The target is ArsD, the arsenical resistance operon trans-acting repressor from Moorella, and the binder is a nanobody, numbered sequentially along its chain. Every structure and outcome here is a computational estimate, and none has been measured.

Target sequence: MAKVKVEIYDYPSSGGGCGCGCGGGAAMTTAAIKKQVGELQQQLEEKFAGQAEAVYIDLRAVPRDQVPSELRALTNGPYPAPLVVVDGTPRYAGDIPCEEIIKEVGNILA

Starting design: EVQLVESGGGLVQAGGSLRLSCVASGISLKRSSIAWYRQPPGNERDWVATILYTRTFYADSVKGRFTVSRDNAKNTLYLQMNSLEPEDTATYYCWDVQSEIWGQGTLVTVSS

Structure prediction before any mutation:
């Protein structure tokens, strides 16, 4: 049975297009991203019991010139980290709005 | 503590196949961003392939010949290498980006 996937992409050594974090709103730190992903993972498991998951993904594992076009708004700017992709669709940048994500996941699973 | 141990290297004729393994401990490969690199003799390490959760990425030189996969039950990453060429001769490493840990490497030699 396929799970609904929430992918949270980070690019820790990048501040967007100007290289200093001057993308849209303030980027979250990697520590804050990981903490919020942990909270989201717990809430998804409690509410959806194995039907949804959230995953932290570090894009530094892929050479910059190999990053797919839909993620380049994060690695090249202007989107601040993290980029949140819900069920394959980019939805949020610079924040992990757990309540809204959980609502969207619930709607998908309905 | 993160540890990565590669195996499966050896001597193979051009056109042959090998499957490399990278056994991980101290991390869950299911949730990791891990890459395969290779170092040809006397050269720098070159990127080969990356697995990010369910997505896979390949260097142009190996695309269509190499396949990365993961066995979550064994916490093991695989690199299936087909249609091997002498230019694929290298020591192959796996690398975990978050911990910055490299494996010890496994040598692949492709003879013509």
């Amino acid at each position: 049975m396929a799970k609904v996937k929430v992918e949270i992409y980070d690019y820790p050594s990048s501040g967007g297009g100007c290289g200093c974090g001057c993308g849209g709103g303030a980027a979250m730190t990697t520590a804050a991203i990981k903490k919020q992903v942990g909270e989201l993972q717990q809430q998804l498991e409690e509410k959806f019991a194995g039907q949804a998951e959230a995953v932290y993904i570090d894009l530094r594992a892929v050479p910059r010139d190999q990053v797919p076009s839909e993620l380049r708004a994060l690695t090249n700017g202007p989107y601040p980290a993290p980029l949140v992709v819900v069920d394959g669709t980019p939805r949020y940048a610079g924040d992990i709005p757990c309540e809204e994500i959980i609502k969207e996941v619930g709607n998908i699973l309905a | 503590e993160v540890q990565l141990v590669e195996s499966g290297g050896g001597l193979v004729q051009a056109g042959g196949s090998l499957r490399l393994s990278c056994v991980a401990s101290g991390i869950s490969l299911k949730r990791s961003s891990i890459a395969w690199y290779r170092q040809p003799p006397g050269n720098e390490r070159d990127w080969v392939a990356t697995i990010l959760y369910t997505r896979t990425f390949y260097a142009d030189s190996v695309k269509g010949r190499f396949t990365v996969s993961r066995d979550n039950a064994k916490n093991t990453l695989y690199l299936q290498m087909n249609s091997l060429e002498p230019e694929d001769t290298a020591t192959y490493y796996c690398w975990d980006v978050q911990s910055e840990i490299w494996g010890q490497g496994t040598l692949v030699t492709v003879s013509s």

The nanobody sits across a strand of the target and the helix and loop that follow. In CDR2, Tyr53 lies over the strands, Leu52 and Phe57 meet target Val62, Thr50 hydrogen-bonds to the backbone of target Ala61, and Arg55 reaches target Tyr9 and Glu70. Ser33 of CDR1 and Val97 and Gln98 of CDR3 gather around target Asp58, while framework Trp47 rests on target Pro63 and Gln66. Each variant is built on the working design, the best one so far.

## Variant 1: K30F and T54E

Lys30 in CDR1 has no steady contact, and Thr54 in CDR2 only grazes target Lys5. The edits leave the nanobody an about equally good predicted binder, and neither is kept. Phe30 finds no partner. Glu54 forms a salt bridge with target Lys5 but sits near target Glu53, so attraction and repulsion may offset each other.

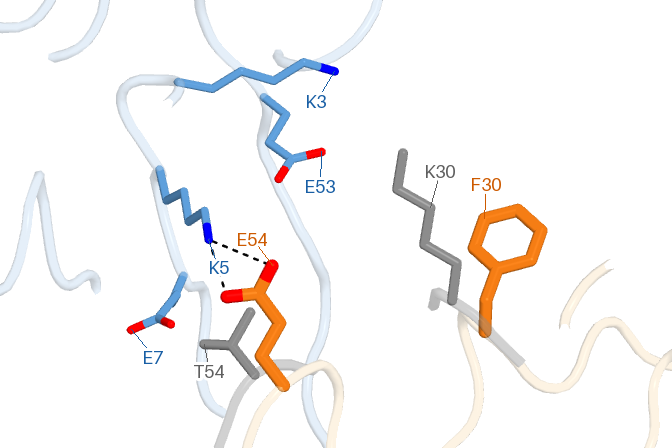
T54E and K30F near target Lys3, Lys5, Glu7 and Glu53, with old side chains gray, new ones orange and target residues blue. Only one of the repeated predictions is pictured each time, with dashes for its possible hydrogen bonds; the text goes by what most predictions agree on, which may be fewer bonds.

## Variant 2: Y53I and V97F

Tyr53 covers target Lys5, Val55 and Ile57, and both touches and hydrogen-bonds to target Glu53. Val97 lies against target Asp58, Arg60 and Ala61. The predicted outcome is a large loss of affinity. No reliable pose emerges, so the cause is uncertain: isoleucine lacks a broad ring, and phenylalanine may crowd the space valine filled.

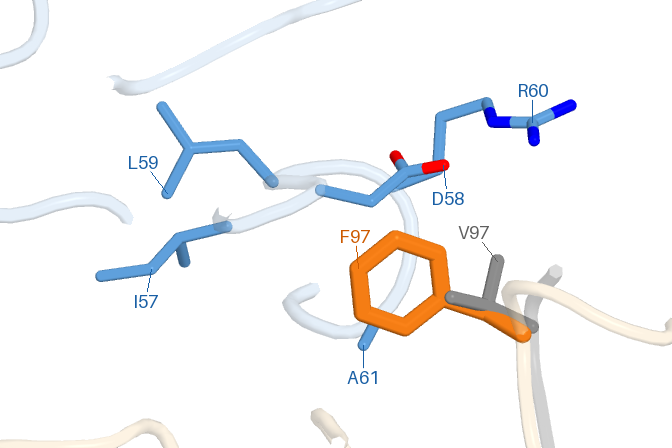
V97F laid onto the earlier pose, beside target Asp58, Arg60 and Ala61.

## Variant 3: T54E and F57L

Thr54 brushes target Lys5, and Phe57 rests on target Val62 and Pro68. This variant is predicted to engage the target more strongly and becomes the working design. Glu54 packs and pairs with target Lys5, still near target Glu53. Leu57 keeps both hydrophobic partners, while Ser33 eases away from target Asp58. Since T54E brought no gain alongside K30F, a better fit by leucine is plausible, though not isolated.

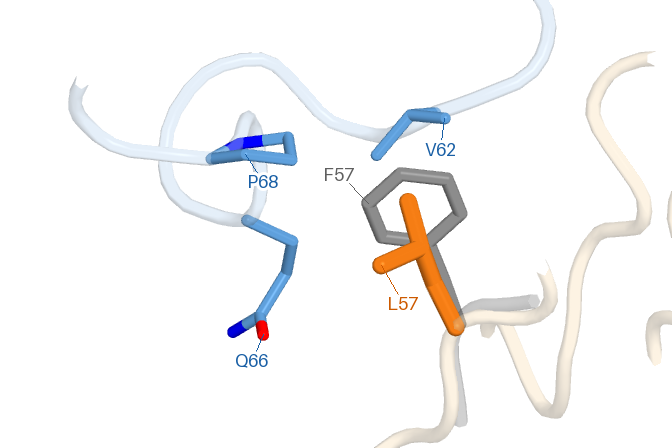
F57L beside target Val62, Gln66 and Pro68.

## Variant 4: T50L and V97K

Thr50 hydrogen-bonds to the backbone of target Ala61 and touches that residue and Val62. Val97 faces target Asp58, Arg60 and Ala61. In the model, this binder falls far short of the working design, with no dependable pose. Leucine cannot make threonine's hydrogen bond, and lysine may put too long a positive side chain beside target Arg60.

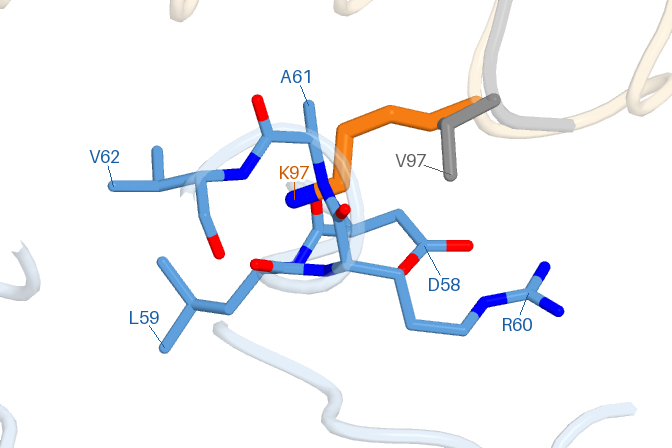
V97K laid onto the earlier pose, near target Asp58, Arg60 and Ala61.

## Variant 5: Y53K and R55K

Tyr53 lies on target Glu53, Val55 and Ile57, while Arg55 rests on target Pro68 and pairs with Glu70. Computed affinity is much lower, and the binder has no trustworthy placement. Lysine at 53 gives up the ring. At 55 it keeps the charge but may not match arginine's reach and flat, hydrogen-bonding tip.

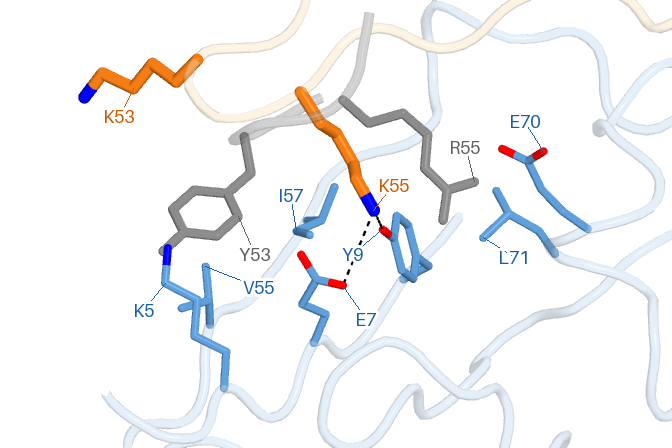
R55K and Y53K near target Tyr9, Val55, Ile57 and Glu70.

## Variant 6: R55Q and E100R

Arg55 contacts target Pro68 and Glu70, and Glu100 in CDR3 just reaches target Arg60. Predicted binding is far worse than the working design's, and the pose is unresolved. Both edits plausibly work against the local charges: glutamine cannot form a salt bridge with target Glu70, and Arg100 could repel target Arg60.

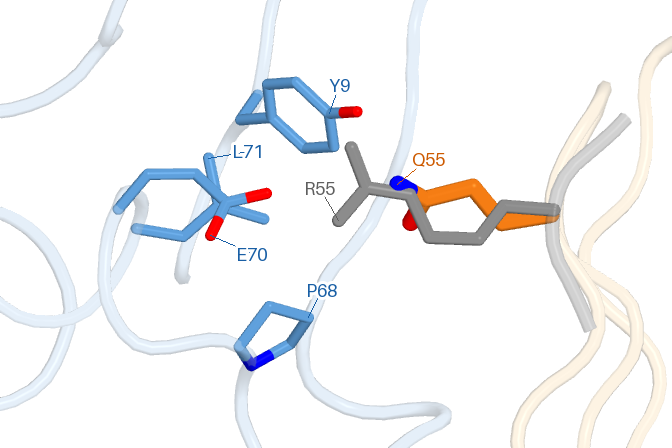
R55Q laid onto the earlier pose, near target Tyr9, Pro68 and Glu70.

## Variant 7: K30R and R31L

Lys30 has no regular partner, while Arg31 pairs with target Glu53 and hydrogen-bonds to the backbone of target Ala54. The edits yield a stronger predicted binder, and both are carried forward. Arg30 takes over the salt bridge, Leu31 lightly touches target Tyr56, and binder Tyr53 gains contact with target Glu7. Moving the arginine may preserve the charge pair while letting the loops settle closer.

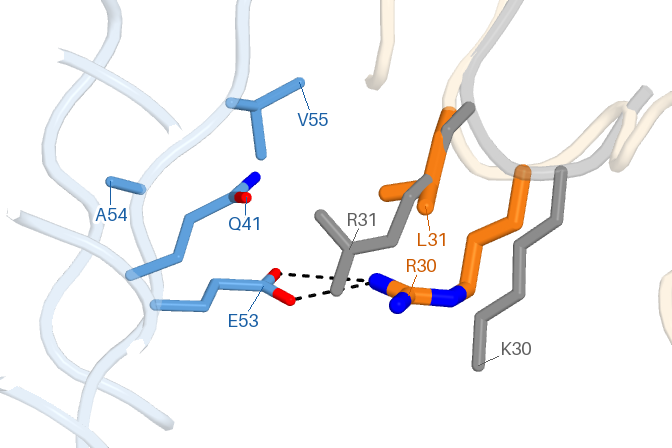
R31L and K30R beside target Gln41, Glu53, Ala54 and Val55.

## Variant 8: R30W and R55S

Arg30 and Arg55 form salt bridges with target Glu53 and Glu70, respectively. The calculation gives a loss of affinity. Neither replacement holds a steady contact, although binder Leu52 gains one with target Leu59. Losing both charge pairs is the likely cost, but their shares cannot be separated.

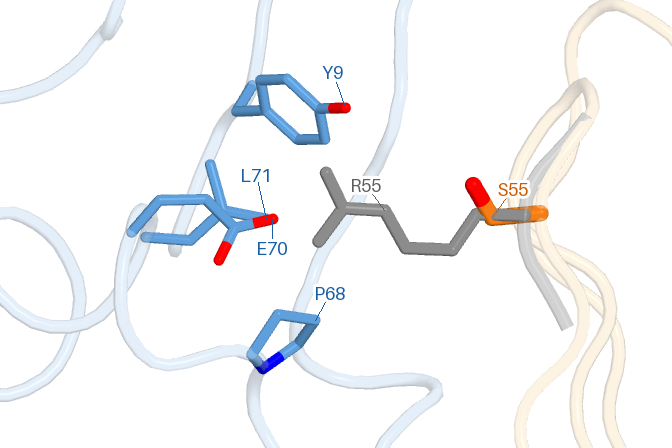
R55S near target Tyr9, Pro68, Glu70 and Leu71.

## Variant 9: S33Y and R55Y

Ser33 now only skims target Ile57, Asp58 and Ala61, and Arg55 pairs with target Glu70. The variant is expected to engage the target much less strongly.

Tyr33 lies along target Tyr56, Ile57 and Asp58, hydrogen-bonding to the Tyr56 backbone. Tyr55 meets target Pro68, Glu70 and Leu71, with a hydrogen bond to Glu70. Binder Leu52 reaches target Leu59 and binder Glu100 pairs with target Arg60, while binder Tyr53 stops packing against target Glu53. These largely added contacts do not explain the drop, though the lost Arg55 salt bridge may contribute.

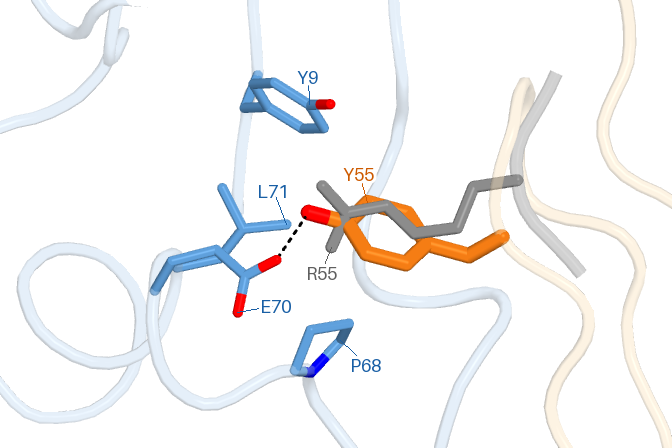
R55Y beside target Tyr9, Pro68, Glu70 and Leu71.

## Variant 10: R55F and W95Y

Arg55 holds its salt bridge with target Glu70, and Trp95 in CDR3 grazes target Arg60 and Ala61. The modelled binder badly underperforms the working design and finds no convincing pose. Phenylalanine offers the glutamate neither charge nor a hydrogen bond, and the smaller ring at 95 may also cost support.

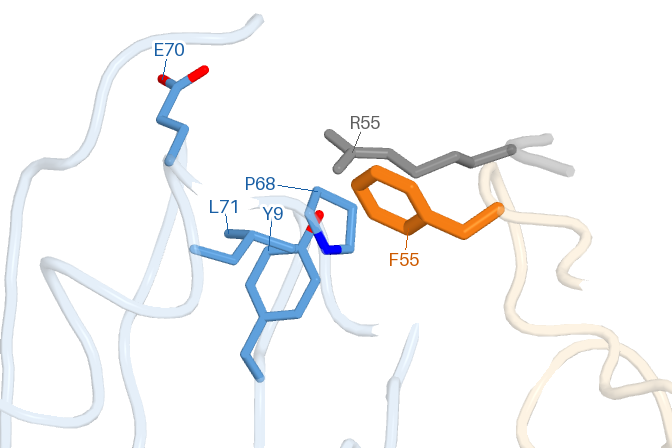
R55F near target Tyr9, Pro68, Glu70 and Leu71.

## Variant 11: L52V and Y53M

Leu52 touches target Ile57 and Val62, and Tyr53 spans target Lys5, Glu7, Glu53, Val55 and Ile57. Affinity is predicted to be far lower, with no secure pose. Valine may be too short to bridge leucine's partners, and flexible methionine may cover the strands less well than a ring.

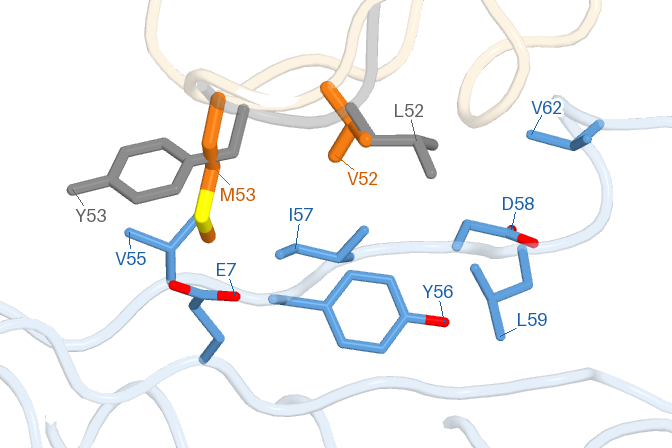
Y53M and L52V laid onto the earlier pose, near target Glu7, Val55, Ile57 and Val62.

## Variant 12: S28I and V97A

Ser28 in CDR1 makes no lasting contact, and Val97 sits against target Asp58, Arg60 and Ala61. Computed binding is better, and this becomes the working design.

Ile28 also stays clear of the target. Ala97 keeps valine's partners and adds a hydrogen bond from its backbone to target Arg60. Binder Trp95 now packs against target Arg60 and Ala61, and binder Glu100 pairs with that arginine. The smaller residue probably lets CDR3 draw closer, although a contribution from S28I is not excluded.

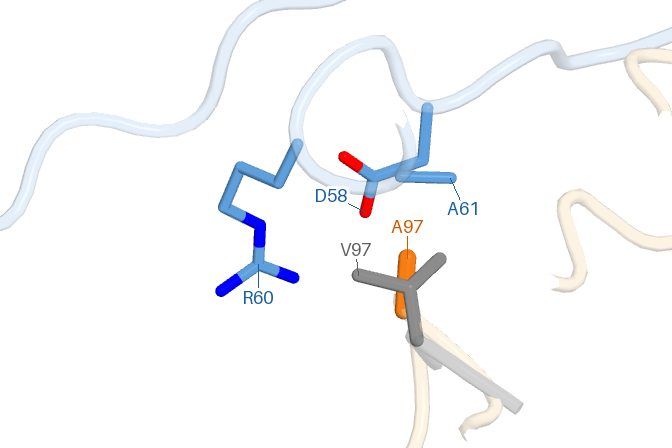
V97A beside target Asp58, Arg60 and Ala61.

## Variant 13: R55Y and A97I

Arg55 meets target Pro68 and Glu70, while Ala97 nestles against target Asp58, Arg60 and Ala61. The pair leaves a much weaker predicted binder that cannot be placed reliably. Tyrosine removes the charge facing target Glu70, and branched isoleucine may push CDR3 away.

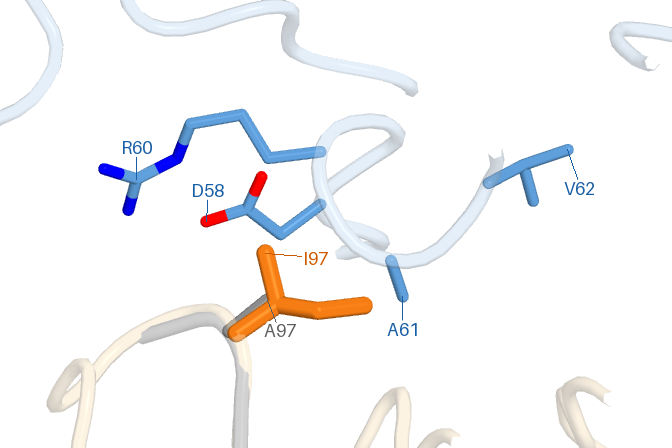
A97I laid onto the earlier pose, near target Asp58, Arg60, Ala61 and Val62.

## Variant 14: Y53W and A97H

Tyr53 covers the strands and hydrogen-bonds to target Glu53, and Ala97 bonds through its backbone to target Arg60. The prediction is a steep loss of affinity, without a credible pose. Histidine may overfill position 97, which would be enough to hide whether position 53 can take the larger tryptophan ring.

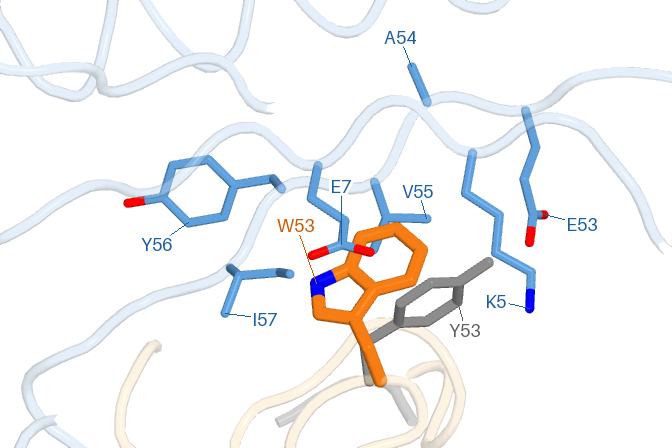
Y53W laid onto the earlier pose, over target Lys5, Glu7, Glu53, Val55 and Ile57.

## Variant 15: L57F and Q98E

Leu57 rests on target Val62 and Pro68. Gln98 touches target Lys34 and Tyr56 and hydrogen-bonds to the lysine. This variant engages the target less strongly in the model. Phe57 keeps the same partners, and Glu98 forms a salt bridge with target Lys34 but leaves Tyr56, while binder Trp95 loses target Ala61. Looser CDR3 packing may outweigh the new charge pair, or leucine may simply suit position 57 better, as variant 3 suggests.

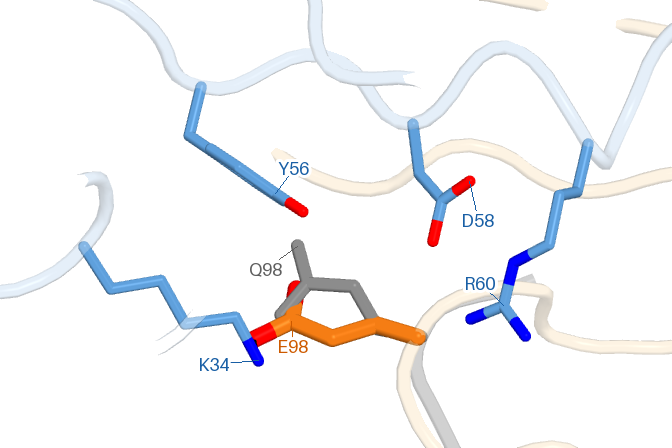
Q98E near target Lys34, Tyr56, Asp58 and Arg60.

## Variant 16: Y53F and L57I

Tyr53 spans the strands with its hydrogen bond to target Glu53, and Leu57 touches target Val62 and Pro68. The binder roughly matches the working design in predicted affinity, so the edits are not kept. Phe53 loses target Glu53 but retains Lys5, Glu7, Val55 and Ile57 there, and binder Ile57 keeps leucine's partners. The ring at 53 therefore seems to matter more than its hydroxyl.

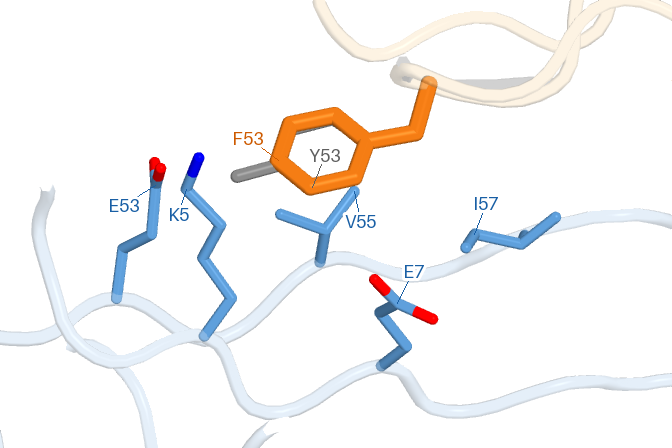
Y53F over target Lys5, Glu7, Glu53, Val55 and Ile57.

## The resulting design

The best design is variant 12, carrying S28I, K30R, R31L, T54E, F57L and V97A. It is predicted to bind far better than the start, with a confidently modelled interface in which Leu31 now rests on target Val55.

Final design: EVQLVESGGGLVQAGGSLRLSCVASGIILRLSSIAWYRQPPGNERDWVATILYERTLYADSVKGRFTVSRDNAKNTLYLQMNSLEPEDTATYYCWDAQSEIWGQGTLVTVSS

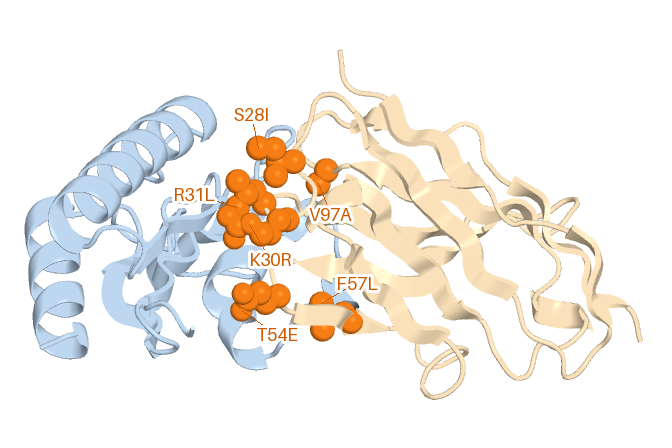
The final complex, with the target pale blue, the binder pale orange and side chains that differ from the start as orange spheres.

## What this target wants

The predictions favor a tyrosine or phenylalanine ring at binder position 53 over the target's strands, with Leu52 and leucine or isoleucine at 57 around target Val62. They favor a small residue at 97, apparently so that CDR3 can close on target Arg60 and Ala61 with Trp95 and Glu100. Ser33 and Thr50 supply hydrogen bonds to the target's backbone, Trp47 covers target Pro63 and Gln66, and neutral Gln98 serves target Lys34 and Tyr56.

Around this core, the favored charges are Arg55 opposite target Glu70 and Arg30 opposite target Glu53. Glu54 pairs with target Lys5, but its own benefit is unproven.

The predictions argue against replacing Arg55, even with lysine, against non-aromatic residues at 53, and against anything larger than valine at 97. Every edit came paired with another, so these preferences are inferences, firmest where they recur with different partners.